# Antibody side-chain replacements at the surface of a plant S26 peptidase

A lysine sits in a loop just beyond a helix, offering a partner its positive charge, its long aliphatic stem and its backbone. Together with nearby strands, it marks the site examined here on a peptidase S26 domain-containing protein from Pentapetalae. The binder is an antibody Fv with a heavy and a light chain.

Target sequence: MQVLGPSMLPTLNITGDVVLVEHLSHRIGKLGSGDLVLVRSPLDPNRTLTKRIVAMEGDRVTLSLDPTRSFSSRSLVVPKGHVWIQGDNLYVSRDSRHFGPLPYGLIEGKVFMRVWPPNSFGLLG

Starting Fv: VH: EVQLQQSGADLVKPGASVKLSCTASGFTSTKIDIHWVKQRPEQGLEWIGRILIQYIVVKYDPKFQGKATITTDTSSNTAYLQLSSLTSEDTAVYYCASTKKIPQREFAYWGQGTSVTVSS VL: DIQMTQSPASLSASVGETVTITCRASGNIDDDLAWYQQKQGKSPQLLVYSASNLADGVPSRFSGSGSGTQYSLKINSLQPEDFGSYYCQHTYGSVTTFGGGTKLEIK

Structure prediction before any mutation:
Amino acid sequence: MQVLGPSMLPTLNITGDVVLVEHLSHRIGKLGSGDLVLVRSPLDPNRTLTKRIVAMEGDRVTLSLDPTRSFSSRSLVVPKGHVWIQGDNLYVSRDSRHFGPLPYGLIEGKVFMRVWPPNSFGLLG
Amino acid sequence: EVQLQQSGADLVKPGASVKLSCTASGFTSTKIDIHWVKQRPEQGLEWIGRILIQYIVVKYDPKFQGKATITTDTSSNTAYLQLSSLTSEDTAVYYCASTKKIPQREFAYWGQGTSVTVSS
Amino acid sequence: DIQMTQSPASLSASVGETVTITCRASGNIDDDLAWYQQKQGKSPQLLVYSASNLADGVPSRFSGSGSGTQYSLKINSLQPEDFGSYYCQHTYGSVTTFGGGTKLEIK
Repeated sequence: MQVLGPSMLPTLNITGDVVLVEHLSHRIGKLGSGDLVLVRSPLDPNRTLTKRIVAMEGDRVTLSLDPTRSFSSRSLVVPKGHVWIQGDNLYVSRDSRHFGPLPYGLIEGKVFMRVWPPNSFGLLG
Repeated sequence: EVQLQQSGADLVKPGASVKLSCTASGFTSTKIDIHWVKQRPEQGLEWIGRILIQYIVVKYDPKFQGKATITTDTSSNTAYLQLSSLTSEDTAVYYCASTKKIPQREFAYWGQGTSVTVSS
Repeated sequence: DIQMTQSPASLSASVGETVTITCRASGNIDDDLAWYQQKQGKSPQLLVYSASNLADGVPSRFSGSGSGTQYSLKINSLQPEDFGSYYCQHTYGSVTTFGGGTKLEIK
């Protein structure tokens, strides 16, 4: 599977990395904070996103509501049946900071390895 | 070598607060989870909650909501446990513990424990 | 939330005996279970994770087994260093809980 765009920089390249996705862990409840996941976009059902799970249900997440005003923050508890996802790029990512908690059912798989480009081959995590 | 170094013993008055620390070192993972575990004298282990230091993400057992506050100083890989409105029930040894790597959940590493005594 | 019932609460045994400690979960925990040993005055130490996997450096006389809601820790041929307290822990879901513990004493 090819991943495009800036939202996972520096972890994944803008021009596309080829990654392996497994479809077992999300079905059996074996996902956790720190996992890279393939999700169905809640804003555009024709798009999939690659993001990182930051928080699971019941976790309290602290948010900066305005990244240019570092003193502006709030917290919320991730609701049951949801996860909190974020891109690794601090500046460019449309994720839970924009559309809120993601229903668990929109997770389609776990991204666990980069197989292209060859100089970046290896486990992702 | 992985280490979890905890702050020293504390003797405190009822109604006061105490803040315990746990500093992680030697981890190869960049994402560190610190769990807090309470053990009353001659009693078992109780999980209080945990923090994912780098994400500043916290989870509590409902029994400790309002009693315990877990915070972090990410620059020093230190987690803190603050206990408020202390009573004799809070007299215990408090351990910090960590997995080898998130999202693993078994506690491979343990601190030495911090004794808190609440004198009534 | 899932509750853990550990039994027995205390157990007396002689060096060389084989003992079994059990934990029952109030719901399926899908082998997300760990066992810990705690010697008097010391921190707990991980013995078993994922129900049956021995942690590094743990002697092969320890073994974990079980599935679903029923799990056991077996200690073959007890040694003097095995006496102490034992705890199970479920690691399923967002909250984790320890069993009540088993104190293993020399007879």

All structures and outcomes here are computed predictions, not laboratory measurements. Residues are numbered sequentially along each chain, and those labelled heavy or light belong to the antibody.

At the start, heavy CDR-H2 lies along the target's strands, with a salt bridge from heavy Arg50 to target Asp59 and backbone pairing between heavy Val58 and target Arg60. Light Asp30 forms a salt bridge with the loop lysine, target Lys30. Each variant is compared with the parent sequence, meaning the best design so far.

## Heavy L52P

With heavy L52P, computed binding goes down. Heavy Leu52 in CDR-H2 only grazes target Ser33 and Val54, yet the variant has no reliable docked position. Proline removes a backbone NH and restricts the chain, which may distort the loop.

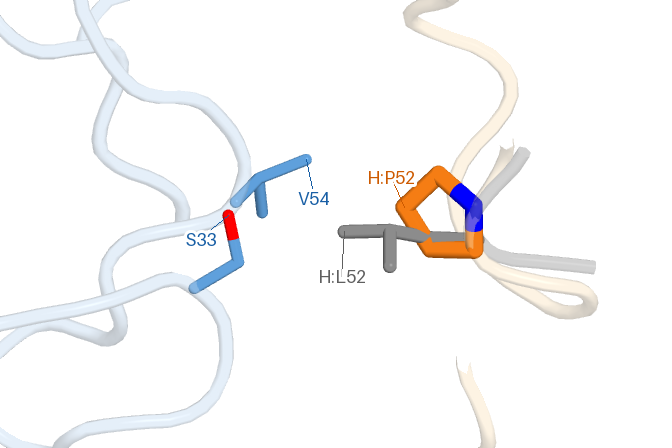
Heavy L52P overlaid on the parent pose, with the old side chain gray, the new one orange, and target Ser33 and Val54 blue. Dashes in these pictures mark polar contacts in a single prediction; the text follows the consensus of the predictions, so the two can differ.

## Light D32S

The light D32S variant is less likely to bind, by the model. Light Asp32 in CDR-L1 is in marginal contact with target Lys30, and with serine the complex becomes uncertain. A negative charge near the lysine may help even without close contact.

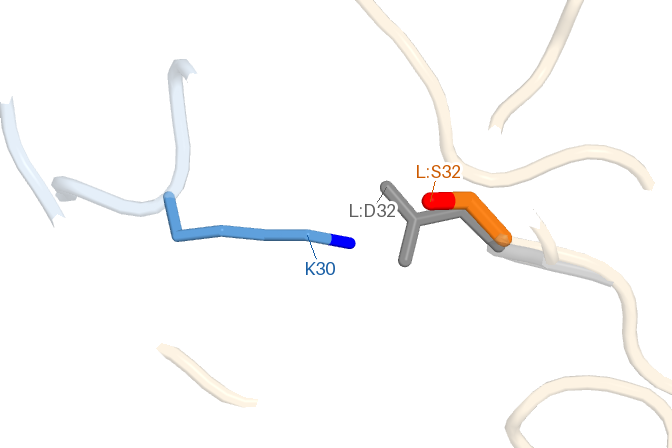
Light D32S overlaid on the parent pose, beside target Lys30.

## Heavy L52F, Y55I and P103K

Predicted affinity is lower when heavy L52F, Y55I and P103K are combined. In the parent sequence, heavy Leu52 brushes target Ser33 and Val54, heavy Tyr55 rests on target Val54, and heavy Pro103 meets target Gly32. The variant cannot be placed with confidence, and no single replacement can be blamed.

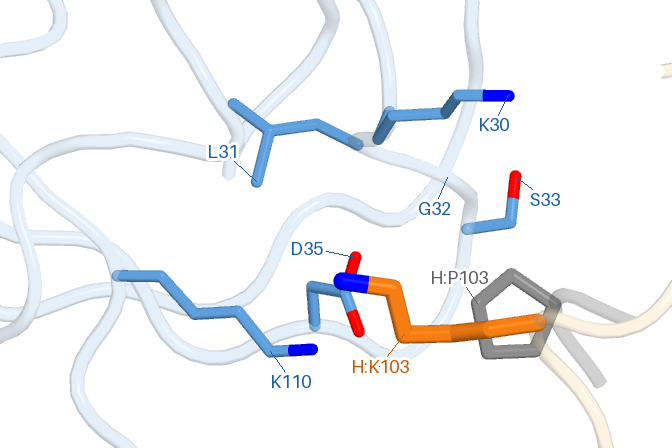
Heavy P103K overlaid on the parent pose, near target Gly32, Asp35 and Lys110.

## Heavy I102H

Heavy I102H is inferior by the score. The CDR-H3 isoleucine lies against target Gly34, whereas histidine yields no dependable pose. Glycine leaves the target backbone exposed, and an aliphatic side chain may cover it better than a polar ring.

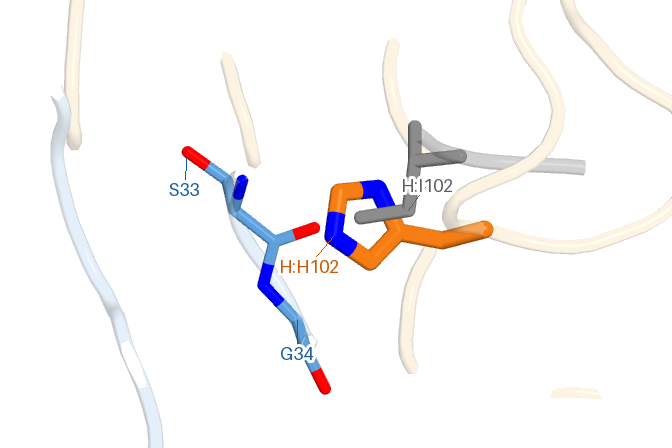
Heavy I102H beside target Ser33 and Gly34.

## Light D30Y

With light D30Y, the modelled interface improves greatly. The salt bridge to target Lys30 disappears, but the tyrosine lies against target Ile28 and Lys30, and its backbone hydrogen-bonds to the lysine. A broad ring plausibly suits these aliphatic surfaces better than a short carboxylate.

Elsewhere, light Tyr92 gains a hydrogen bond to the backbone of target Ile28 and contact with target Gly29, while heavy Lys59 bonds to the backbone of target Glu57. This variant becomes the parent sequence.

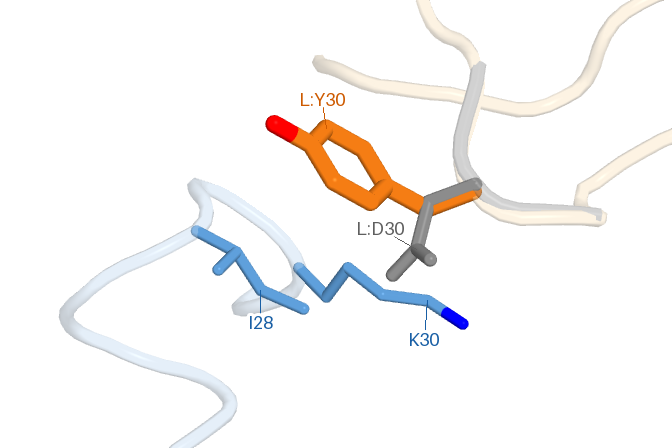
Light D30Y beside target Ile28 and Lys30, with the old binder overlaid on the new pose.

## Heavy Y55E and light S94Y

Pairing heavy Y55E with light S94Y lowers predicted affinity. Heavy Glu55 still touches target Val54, and light Tyr94 leans on target Met56 and Glu57, which serine scarcely reaches. Heavy Lys59 gains a salt bridge to target Asp59, while heavy Lys31 loses its packing against target Arg52. These mixed changes do not clearly explain the decline.

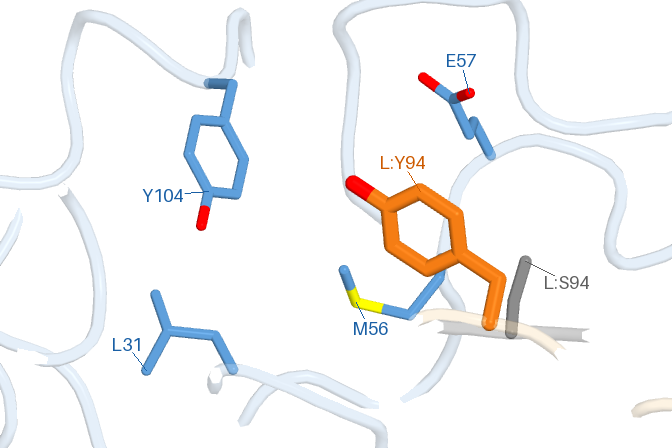
Light S94Y among target Leu31, Met56, Glu57 and Tyr104.

## Heavy Y55F

Computed binding goes down with heavy Y55F. Either ring contacts target Val54, and the variant even adds hydrogen bonds from heavy Arg50 to target Ser33 and between the backbones of heavy Ile56 and target Thr62. The contacts leave the result unexplained, although the replacement itself suggests that the tyrosine hydroxyl is useful.

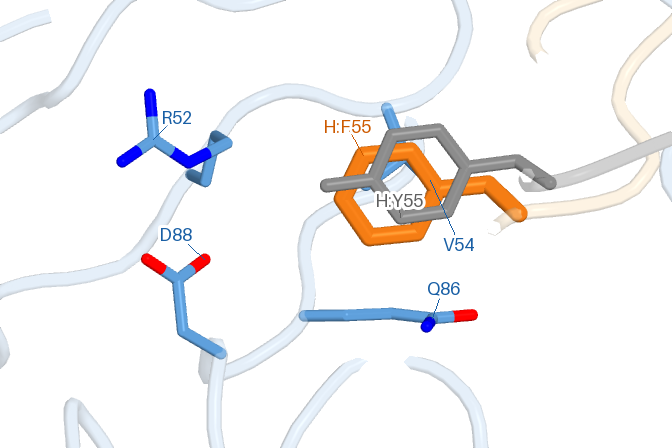
Heavy Y55F near target Arg52, Val54, Gln86 and Asp88.

## Heavy R50G and I56V, light G93D

The variant carrying heavy R50G, heavy I56V and light G93D is far less likely to bind, by the model. No reliable pose remains. Glycine cannot form the salt bridge to target Asp59, valine shortens the side chain resting on target Thr62, and aspartate adds charge near target Gly29. Any of these could contribute.

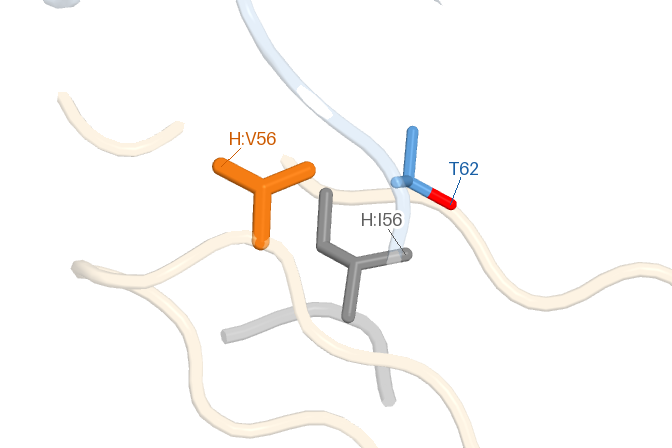
Heavy I56V beside target Thr62.

## Heavy V57Q

With heavy V57Q, the modelled interface deteriorates sharply. Heavy Val57 fits against target Ala55 and Asp59, and glutamine leaves the docking uncertain. A compact, strand-favoring side chain probably suits this close approach better than a longer polar one.

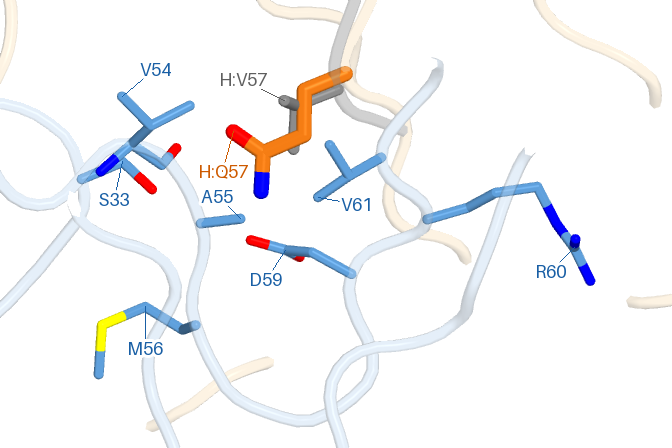
Heavy V57Q overlaid on the parent pose, near target Ala55, Asp59 and Val61.

## Heavy L52A

Predicted affinity is much lower for heavy L52A. Leucine's contact with target Ser33 and Val54 is slight, but alanine gives no trustworthy complex. Since proline also fares poorly here, leucine may support the shape of CDR-H2 in a way its target contacts do not reveal.

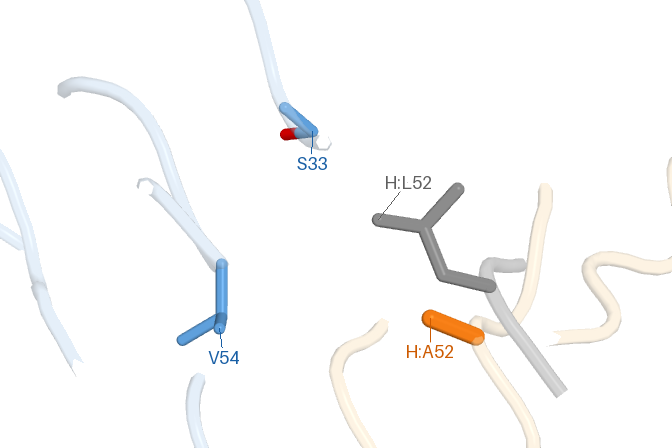
Heavy L52A beside target Ser33 and Val54.

## Heavy V58T and light S94N

Computed binding goes up with heavy V58T and light S94N. Heavy Thr58 keeps the backbone pairing with target Arg60. In CDR-L3, where serine makes only glancing contact, light Asn94 rests on target Met56 and hydrogen-bonds to target Asp59 and the backbone of target Glu57. Heavy Lys59 loses its own bond to that backbone, and heavy Val57 gains contact with target Val61.

An amide appears well suited to these hydrogen-bond acceptors, although neither replacement is tested alone. Both enter the parent sequence.

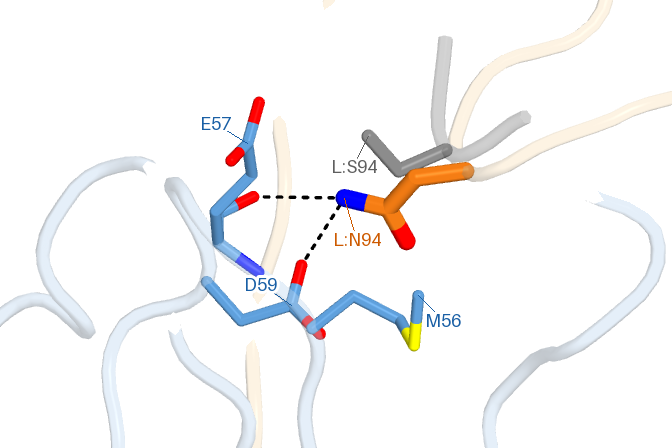
Light S94N beside target Met56, Glu57 and Asp59.

## Heavy Y55R and light Y30R

Together, heavy Y55R and light Y30R are inferior by the score. Both arginines keep the tyrosines' contacts, and light Arg30 adds a hydrogen bond to the backbone of target Ile28. However, packing is lost between heavy Val57 and target Val61, and between light Tyr92 and target Lys30. Positive charges near target Arg52 and Lys30 may also be unfavorable.

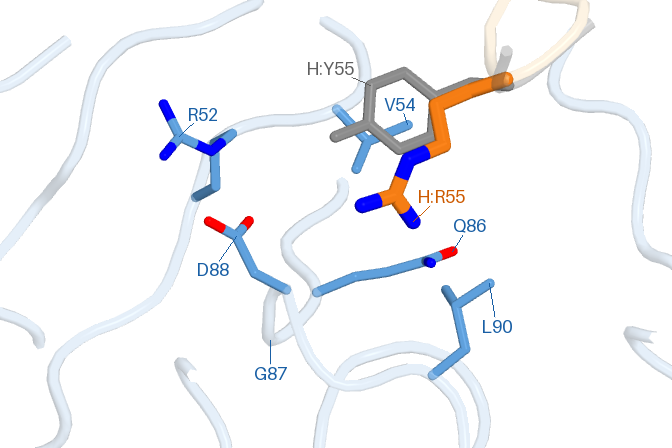
Heavy Y55R near target Arg52, Val54, Gln86 and Asp88.

## Heavy Y55L and R105M, light G93Y

Computed binding falls steeply with heavy Y55L, heavy R105M and light G93Y. Heavy Leu55 still meets target Val54, and light Tyr93 spreads over target Gly29, Met56 and Glu57. Heavy Met105, however, makes no stable contact where arginine hydrogen-bonds to the backbone of target Lys30. That lost bond is a plausible cost, though it cannot be separated from the other replacements.

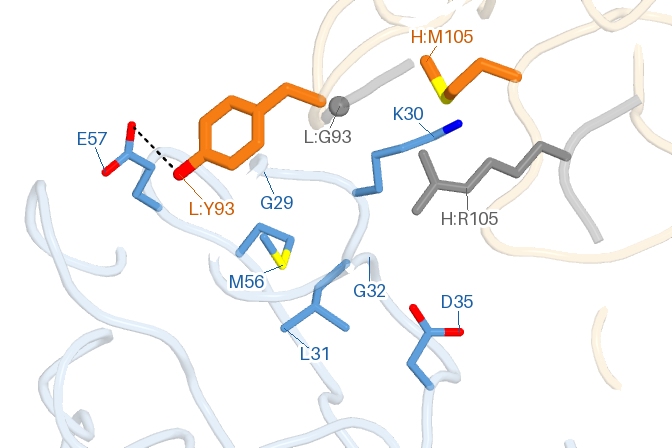
Light G93Y and heavy R105M with target Gly29, Lys30, Asp35, Met56 and Glu57.

## Heavy P103K and light D32E

The modelled interface deteriorates with heavy P103K and light D32E. Heavy Lys103 trades proline's packing against target Gly34 and Gly125 for a salt bridge to target Asp35 and a bond to the backbone of target Lys30, but it approaches the like-charged target Lys110.

In the parent sequence, light Asp32 now forms a salt bridge with target Lys30. Glutamate hardly touches that lysine, and light Tyr30 loses its hold on target Ile28 and Lys30. The disruption in CDR-L1 may outweigh the new bonds.

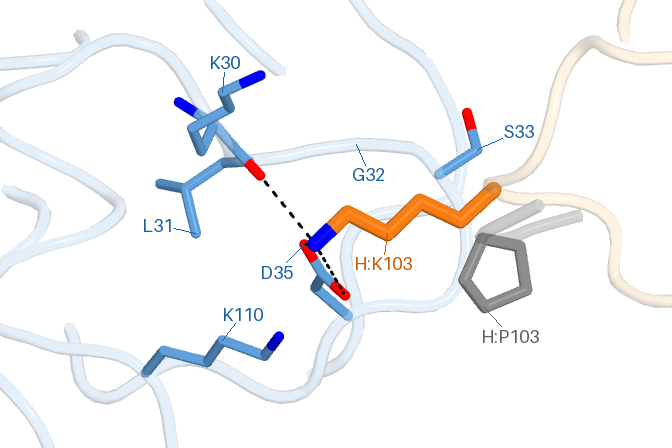
Heavy P103K near target Lys30, Asp35 and Lys110, with the old binder overlaid on the new pose.

## Heavy R50H and K59E, light Y30E

Heavy R50H, heavy K59E and light Y30E give much lower predicted affinity. The variant has no dependable pose. It lacks the arginine that pairs with target Asp59 and the ring that covers target Ile28 and Lys30, and it puts an acid near target Glu57 and Asp59. Each is a possible cause.

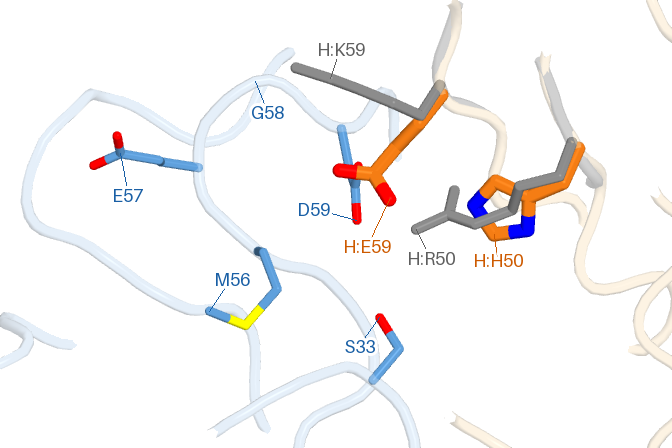
Heavy K59E and R50H overlaid on the parent pose, near target Ser33, Glu57 and Asp59.

## Heavy K31R, I102M and P103S

The variant with heavy K31R, I102M and P103S is more likely to bind, by the model. In CDR-H1, heavy Arg31 stays against target Arg52 despite their like charges and adds a salt bridge to target Asp88. Heavy Met102 extends its position's contact from target Gly34 to Ser33, while heavy Ser103 keeps target Gly34 but gives up Gly125.

Arginine's reach and methionine's flexibility may both help, but their contributions are not isolated. All three replacements are carried forward.

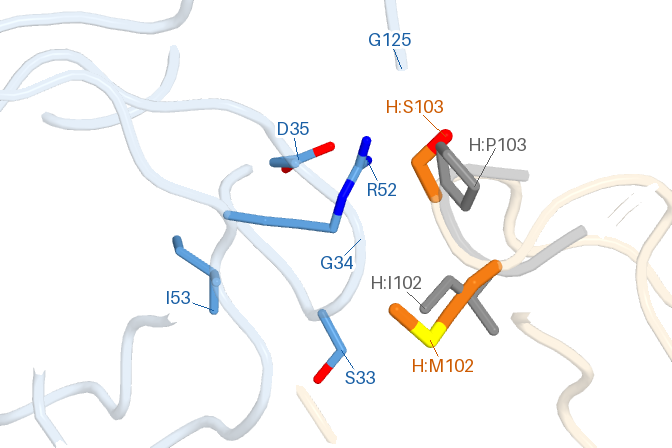
Heavy P103S and I102M near target Ser33, Gly34 and Gly125.

## Heavy T58A and light Y92T

Predicted affinity is lower with heavy T58A and light Y92T. Heavy Ala58 loses the backbone bond to target Arg60, and neighboring heavy Ile56 and Val57 lose packing against target Thr62 and Val61, respectively. Light Thr92 merely skims the target loop, where tyrosine covers Gly29 and Lys30 and bonds to the backbone of target Ile28. Both regions appear to loosen, despite new contacts such as heavy Tyr55 with target Gln86.

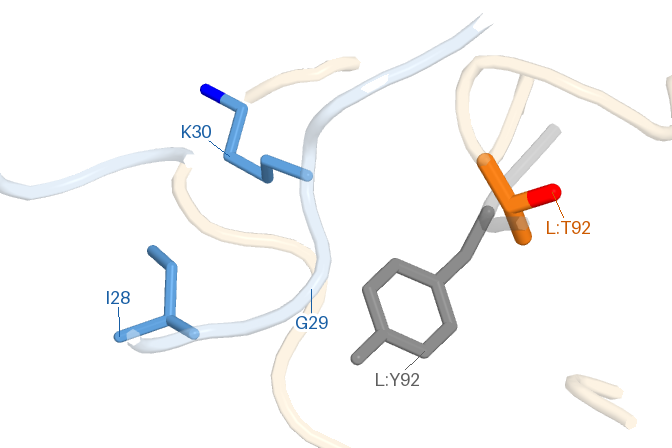
Light Y92T beside target Ile28, Gly29 and Lys30.

## The resulting design

The best design carries light D30Y and S94N with heavy K31R, V58T, I102M and P103S. Its interface is confidently modelled, and it is far superior to the start by the score.

Final Fv: VH: EVQLQQSGADLVKPGASVKLSCTASGFTSTRIDIHWVKQRPEQGLEWIGRILIQYIVTKYDPKFQGKATITTDTSSNTAYLQLSSLTSEDTAVYYCASTKKMSQREFAYWGQGTSVTVSS VL: DIQMTQSPASLSASVGETVTITCRASGNIYDDLAWYQQKQGKSPQLLVYSASNLADGVPSRFSGSGSGTQYSLKINSLQPEDFGSYYCQHTYGNVTTFGGGTKLEIK

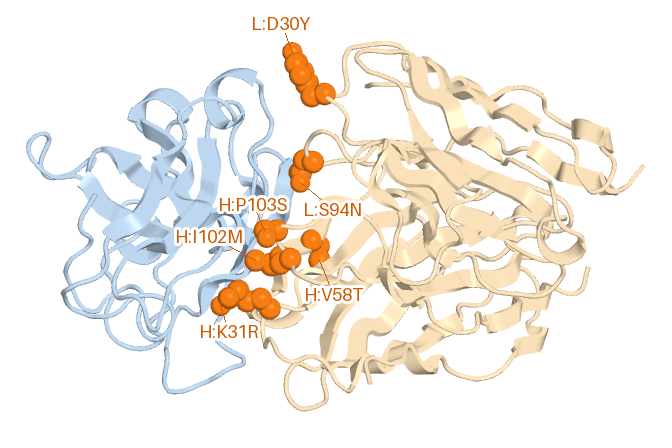
The whole final complex, with the target pale blue, the binder pale orange and side chains that differ from the start as orange spheres.

## What the predictions favor

Around target Ile28 to Lys30, the predictions favor aromatic packing beside a short acid: light Tyr30, Tyr92 and Asp32. Light Tyr30 has the clearest support, since it brings a large gain by itself. Heavy Arg105 adds a bond to the backbone of target Lys30 and a salt bridge to target Asp35.

Along the target's strands, they favor compact, beta-branched side chains at heavy positions 56 to 58, with backbone pairing to target Arg60. Target Asp59 is met by the positive heavy Arg50 and the amide of light Asn94, and target Asp88 by heavy Arg31. A nonpolar side chain at heavy 102 covers target Gly34. Several of these preferences rest on combined replacements and are correspondingly less certain.

The predictions argue against replacing heavy Leu52 or Tyr55, placing polar residues such as glutamine at heavy 57 or histidine at heavy 102, and removing the charge of light Asp32. They also caution against judging a variant by its new contacts alone, since these often accompany lower computed binding.